# Designing a minibinder against thioredoxin

The target is thioredoxin: MPSPIQVTDFSFEKEVVNSEKLVLVDFWAPWCGPCRMISPVIDELAQEYVEQVKIVKINTDENPSISAEYGIRSIPTLMLFKDGKRVDTVIGAVPKSTLTNALKKYL

The starting minibinder is: GKKLSKKEQFEKLLKKAIKGAEANIKSIAMLEKDEKSKEMAEQLKEEAPKTMAEYYERFQKILQ

Backbone model:
């Protein structure tokens, strides 16, 4: 079963920036209740879009450098990357339909 | 060195607790505005106290 890829400050470039697929990045942390609530939705998207979208998660408590670089001020934050560049940002816990609509804009 | 004092440990944990509370409040407010997400808002209201309880236990551990 496809699942989100866990990335770090050190693997972010390889897994996100250098990806040929559209990438959805889930910025999260263990202390974040809303992050835990949307995790099943992120898992569903990883399965549903396995051929079209690469879905990754980065723990901001353990990986502060990428969070600082992209100006993460709150979590969850979900970013879409295409061709190595940020193309969209979704702030906060949102319904699955909001995320699927965001993905469809760049597929 | 690299060892955090109890005060420093407490302060770092408090910042995380505040960020977590802010995330809960903001997310609940956003979810309540949309009819499609009202159930998510209710789920988060049930989960938010559990997250705060986890922080309380961690604060107690620092203070021993």
């Amino acid at each position: 079963m496809p699942s989100p890829i866990q990335v770090t400050d050190f693997s972010f470039e390889k897994e996100v920036v250098n990806s040929e697929k559209l990438v959805l990045v889930d910025f999260w942390a263990p202390w974040c209740g809303p992050c835990r609530m949307i995790s099943p939705v992120i898992d569903e998207l990883a399965q549903e879009y396995v051929e079209q979208v690469k879905i990754v998660k980065i723990n901001t408590d353990e990986n502060p450098s990428i969070s600082a670089e992209y100006g993460i001020r709150s979590i969850p934050t979900l970013m879409l990357f295409k061709d190595g560049k940020r193309v969209d940002t979704v702030i906060g816990a949102v319904p699955k339909s909001t995320l699927t609509n965001a993905l469809k804009k760049y597929l | 060195g690299k060892k955090l004092s109890k005060k420093e440990q407490f302060e770092k944990l408090l910042k995380k607790a505040i960020k977590g509370a802010e995330a809960n409040i903001k997310s609940i407010a956003m979810l309540e505005k949309d009819e499609k997400s009202k159930e998510m808002a209710e789920q988060l209201k049930e989960e938010a106290p559990k997250t705060m309880a986890e922080y309380y236990e961690r604060f107690q551990k620092i203070l021993q």

Every structure and outcome here comes from computed predictions, with no affinity measured in the lab.

## The binder's helices and connecting loop

Q: What does S27V do in the binder's first helix?

A: The variant is predicted to bind more weakly than the starting design, our first baseline. Valine removes serine's hydroxyl and adds a branched side chain that helices tend to disfavor. Neither design has a reliable placement on the target, though, so contacts cannot explain the difference.

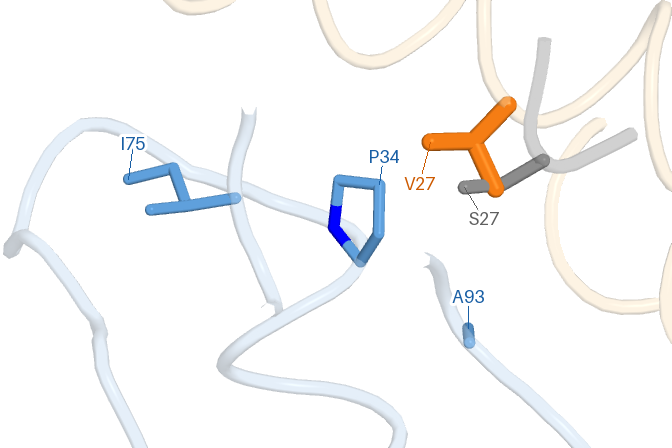
S27V near the target's P34, I75 and A93, with the old side chain gray, the new one orange and target residues blue. Throughout, dashed lines are the polar contacts of just the one model drawn; the description keeps to bonds found in a majority of the models.

Q: How about S37Y in the binder's loop, together with Y55V in helix 2?

A: Predicted binding is weaker. The loop gains an aromatic ring and the helix loses one, but the model cannot place the binder with confidence before or after. Either mutation could be responsible.

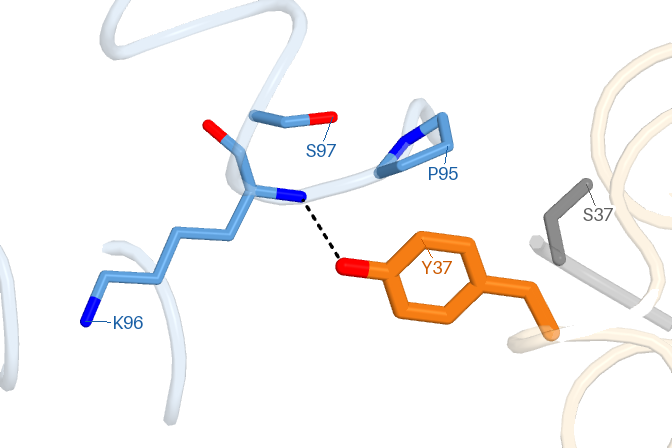
S37Y with the target's P95, K96 and S97.

Q: What happens with A23R in helix 1?

A: This design is predicted to bind more weakly. A small methyl group gives way to a long, positively charged side chain. The binding mode remains uncertain, leaving no contacts to interpret.

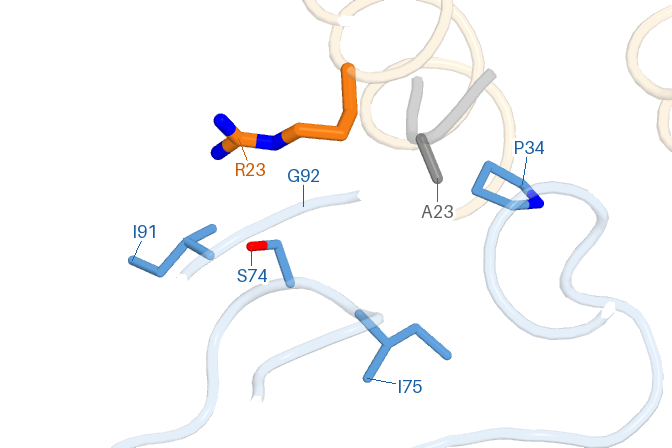
A23R beside the target's P34, S74, I75, I91 and G92.

Q: How does the binder respond to K16E and N24S, both in helix 1?

A: Predicted binding is stronger, and both mutations enter the baseline. The binder now settles into a defined position, with E16 lying against the target's W31 and S24 grazing the target's G33 and P34. These residues belong to thioredoxin's active-site motif.

Glutamate's methylene groups can rest on a tryptophan ring, while the smaller serine may let the helix approach the target more closely. The trial does not separate their contributions.

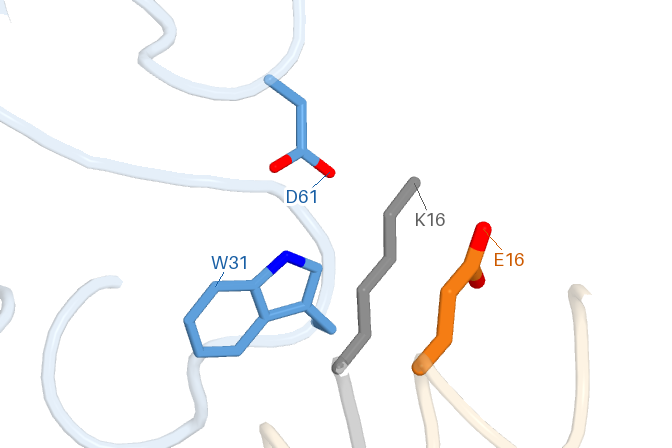
K16E with the target's W31 and D61.

## Around the target's W31 and M37

Q: What comes of L31F, toward the end of the binder's first helix?

A: The model predicts weaker binding. The baseline's leucine only brushes the target's M37 and A93, and with phenylalanine the binder no longer has a dependable placement. The rigid ring may be hard to accommodate alongside this baseline's other residues.

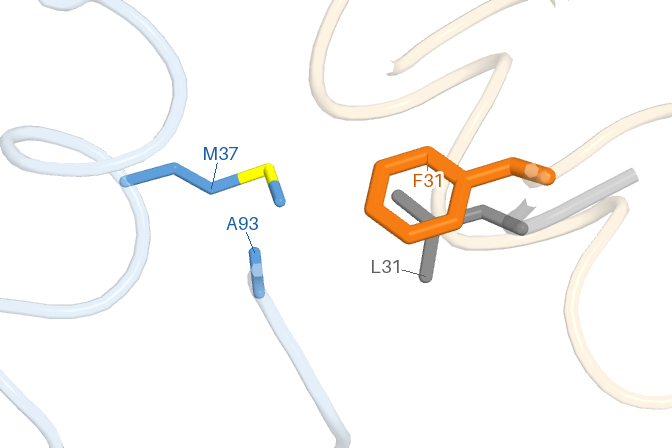
L31F near the target's M37 and A93.

Q: And L44Q, in helix 2?

A: The variant is predicted to bind more weakly. The binder's L44 rests against the target's P34 and M37, both nonpolar, and with glutamine the docking becomes uncertain. A polar amide is probably a poor substitute for leucine's hydrocarbon on this patch.

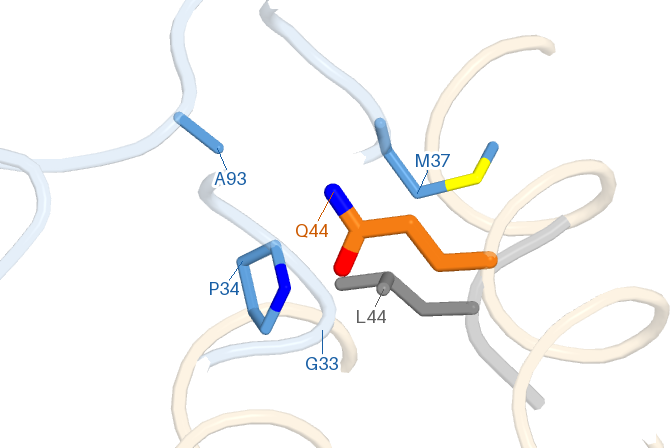
L44Q with the target's G33, P34, M37 and A93.

Q: What is the effect of pairing E16D with Y55Q?

A: Predicted binding is about the same, so the baseline stays. The binder's D16 keeps glutamate's contact with the target's W31, but sits near the like charge of the target's D61. Q55 skims W31, as the tyrosine did.

Elsewhere, the binder's K12 gains a salt bridge to D61 and its T51 settles against W31. Those gains may offset the repulsion between the acidic side chains.

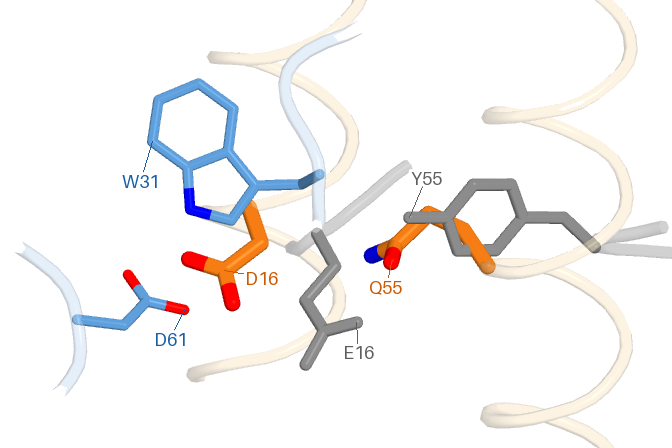
E16D and Y55Q around the target's W31 and D61.

Q: What does M30N do in helix 1?

A: It leaves predicted binding essentially unchanged and is not carried forward. The methionine makes only glancing contact with the target's I91, and the asparagine finds no lasting partner. Meanwhile, the binder's L31 sits more firmly on the target's A93. Methionine seems to contribute little in this baseline.

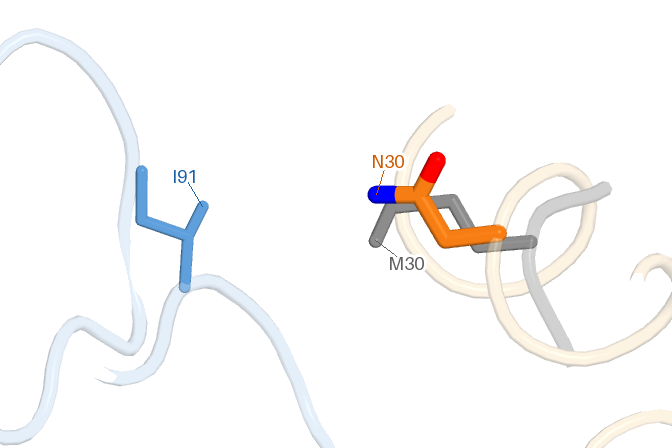
M30N next to the target's I91.

Q: What about A23F in helix 1 with M40T in helix 2?

A: This pair is predicted to bind far more weakly. In the baseline, the binder's A23 sits on the target's P34, while its M40 covers the target's M37, V94 and P95. The variant has no clear binding mode.

Phenylalanine may crowd a space that suits alanine, and threonine may be too short and polar to replace methionine. Either could account for the loss.

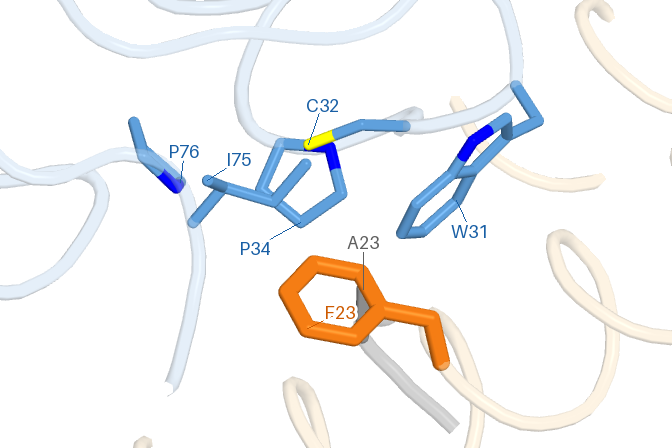
A23F among the target's W31, C32, P34, I75 and P76.

Q: How does the design fare with E16Y?

A: Predicted binding is much weaker. The binder's E16 lies against the target's W31, and with tyrosine the model can no longer place the binder reliably. Aromatic rings often pair well, but only with suitable room and orientation. Since the variant carrying aspartate held level, this position may prefer a smaller, acidic side chain.

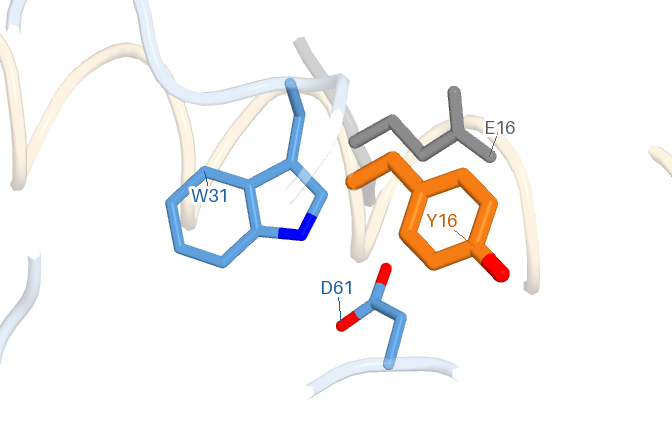
E16Y beside the target's W31 and D61.

Q: What follows from L44E and Y55A, both in helix 2?

A: The design is predicted to bind much more weakly, and its placement becomes uncertain. In the baseline, the binder's L44 covers the target's P34 and M37, while its Y55 just reaches the target's W31.

Burying a charge on the nonpolar patch is a likely cost, consistent with L44Q. Removing the tyrosine ring could also loosen the binder's own fold.

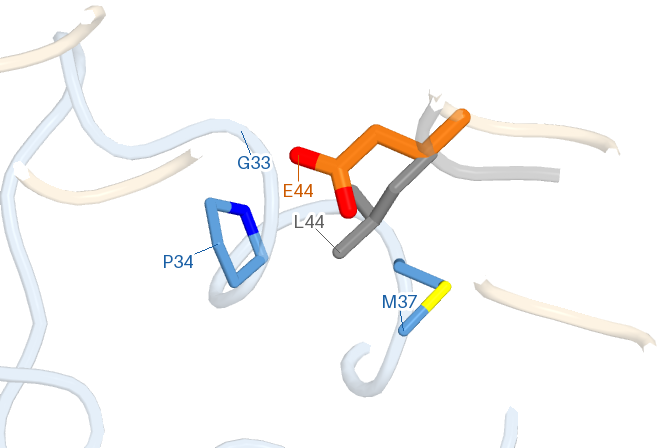
L44E, with the variant laid onto the earlier design's pose, near the target's G33, P34 and M37.

Q: What if helix 2 takes M40W and L44F?

A: Far weaker binding is predicted. The binder's M40 and L44 both lean on the target's M37, with M40 also reaching V94 and P95, and L44 reaching P34. With the aromatic replacements, no trustworthy arrangement emerges.

Both new residues are hydrophobic, which suggests that shape matters too. Bulky, rigid rings may not fit where the more flexible chains do, although the trial cannot single out either one.

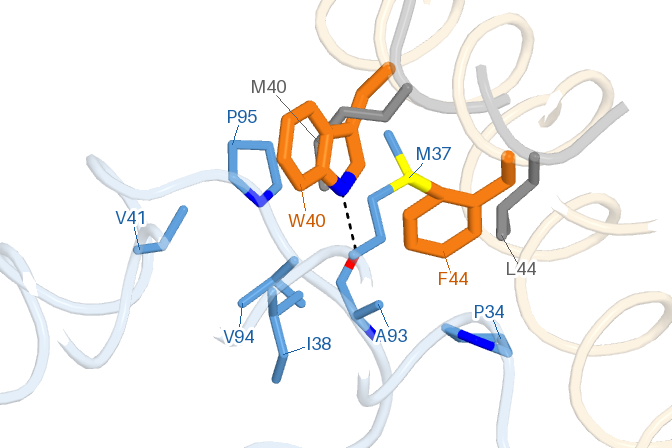
M40W and L44F with the target's P34, M37, I38, V41, A93, V94 and P95.

## Along helix 1, from the target's W31 to A93

Q: What do K3N, K19R and K26I do together?

A: The variant is predicted to bind more tightly and becomes the baseline. The binder's R19 keeps lysine's contact with the target's W31 and adds a salt bridge to the target's D61. Arginine suits such a spot, with a flat, charged group that can lie on a ring and pair with a carboxylate.

The binder's I26 lightly touches the target's S74 and I91, where lysine had no lasting contact. Position 3, in a binder loop, has no stable partner either way. The binder's S27 also gains a hydrogen bond to the backbone of the target's A93, and its L31 rests on that alanine. The salt bridge is a plausible contributor, but no mutation is tested alone.

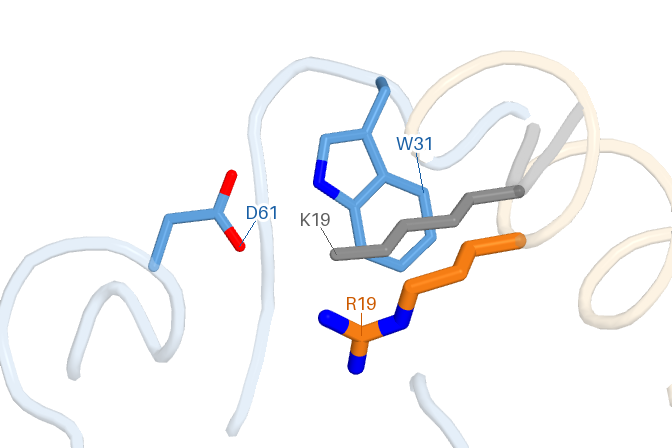
K19R with the target's W31 and D61.

Q: How do I26N and L31V play out?

A: Predicted binding is far weaker. The baseline's I26 grazes the target's S74 and I91, and its L31 sits on the target's A93, whereas the variant cannot be placed with confidence. Asparagine makes position 26 polar and valine shortens position 31, so either may strip nonpolar contact from this end of the helix.

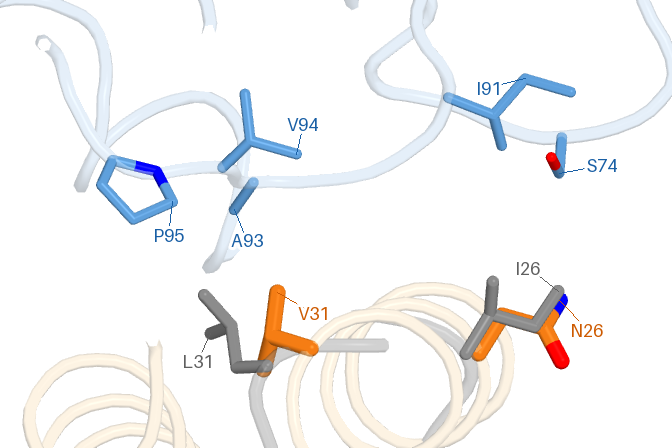
L31V and I26N near the target's S74, I91, A93, V94 and P95.

Q: What does G20A change?

A: This design is predicted to bind far more tightly, and it is the new baseline. The binder's glycine scarcely reaches the target's W31, while alanine rests its methyl group against it. Farther along, the binder's L31 gains contact with the target's V94.

The single mutation earns the credit here. The methyl probably fills a small gap beside the tryptophan, and alanine's strong helical preference may also steady the binding surface.

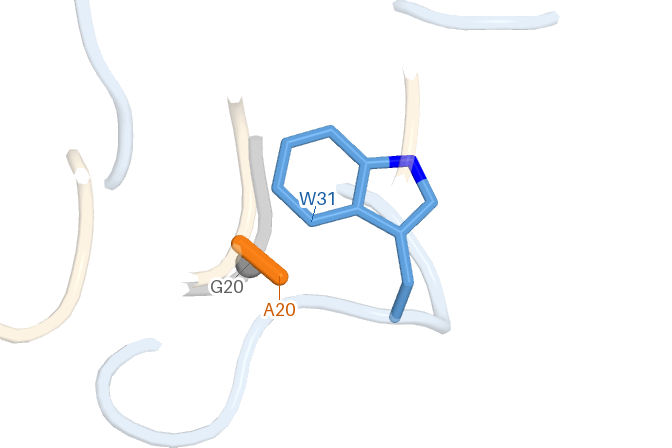
G20A next to the target's W31.

Q: What happens when A23Y accompanies L31V?

A: The prediction is for much weaker binding. The baseline has A23 against the target's P34 and L31 against the target's A93 and V94, but the variant lacks a reliable binding mode.

Every larger residue tried at binder position 23 has come with weaker predicted binding, suggesting a tight space. Valine at 31 also appeared in the previous unfavorable pair, so the blame cannot be assigned.

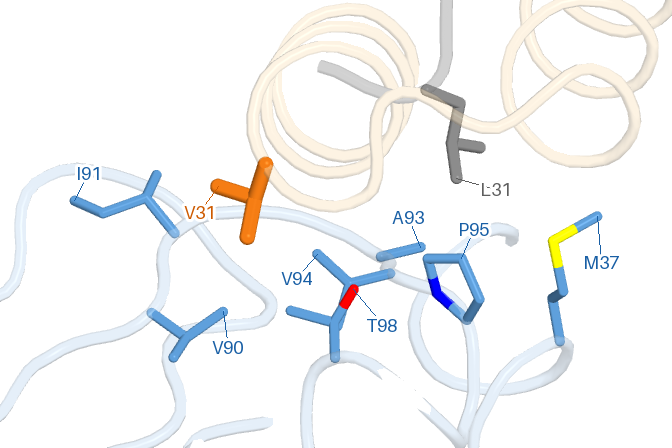
L31V, with the variant laid onto the earlier design's pose, near the target's M37, I91, A93, V94 and P95.

Q: And E16A in helix 1 with Q43K in helix 2?

A: The pair is predicted to bind much more weakly. The binder's E16 lies on the target's W31, close to the like-charged D61, and its Q43 lies on the target's M37. After the mutations, the docking is uncertain.

Alanine removes the possible repulsion but may also give up contact with the tryptophan, while lysine brings a charge next to a nonpolar residue. Either cost could outweigh the relief.

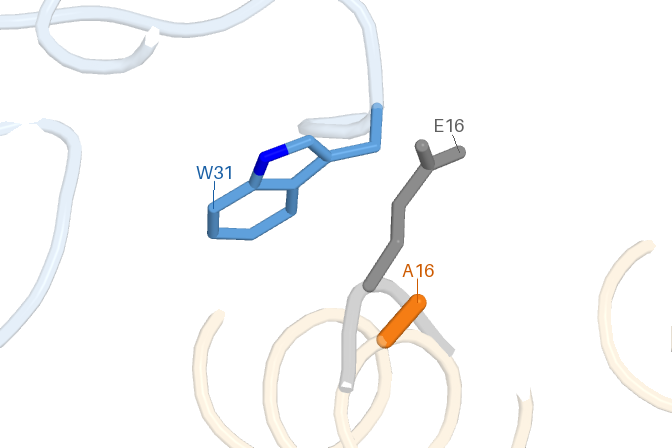
E16A beside the target's W31.

Q: What results from combining M30N and L31F?

A: Predicted binding is stronger, and both mutations join the baseline. Where the binder's M30 only brushed the target's I91 and A93, N30 hydrogen-bonds to their backbones and rests against V94. The binder's F31 keeps leucine's contacts with A93 and V94 and extends to the target's M37 and P95. The binder's E22 and I26 also settle against the target's S74 and I91, respectively, while its M40 loses contact with P95.

An amide suits exposed backbone, and a phenyl ring can span a broad nonpolar patch. Yet on an earlier baseline, M30N alone was neutral and L31F alone weakened predicted binding. They may need each other, or they may depend on the mutations adopted since.

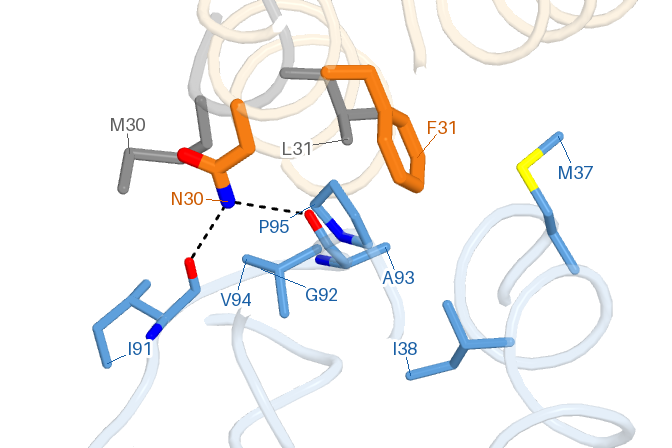
L31F and M30N with the target's M37, I38, I91, G92, A93, V94 and P95.

## The whole interface

The best design overall carries K3N, K16E, K19R, G20A, N24S, K26I, M30N and L31F. It has a confidently modelled interface and is predicted to bind far more tightly than the start.

Its sequence is: GKNLSKKEQFEKLLKEAIRAAEASIISIANFEKDEKSKEMAEQLKEEAPKTMAEYYERFQKILQ

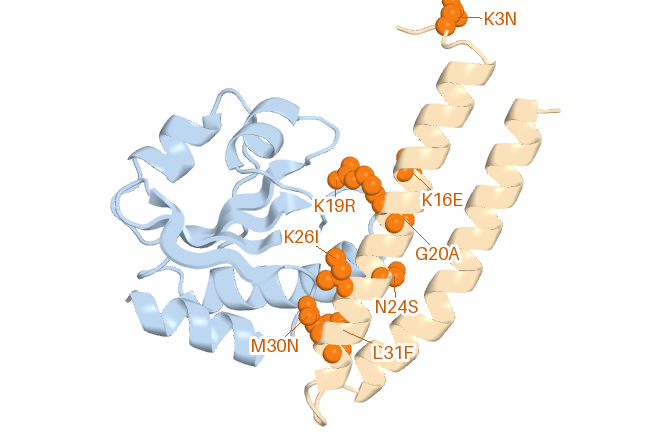
The final complex, with the target pale blue, the binder pale orange and the side chains that differ from the start shown as orange spheres.

Around the target's W31, the predictions favor a small alanine at binder position 20, an arginine at 19 that also reaches the target's D61, and an acidic residue at 16. Alanine at 20 is the clearest individual gain, while the contacts do not explain the apparent preference for an acid so near D61.

Along the target's I91 to A93, the favored design combines nonpolar contact from the binder's I26 with backbone hydrogen bonds from its S27 and N30. The target's P34, M37, V94 and P95 form a nonpolar surface that suits the binder's small A23, flexible M40 and aliphatic L44, with Q43 alongside. Phenylalanine at binder position 31 is favored only in the later design, together with N30.

The predictions argue against bulk at binder position 23, tyrosine at 16, valine at 27, and polar or charged residues at 44. Valine at 31 and aromatic rings at 40 and 44 also look unfavorable, though each was tried only alongside another mutation.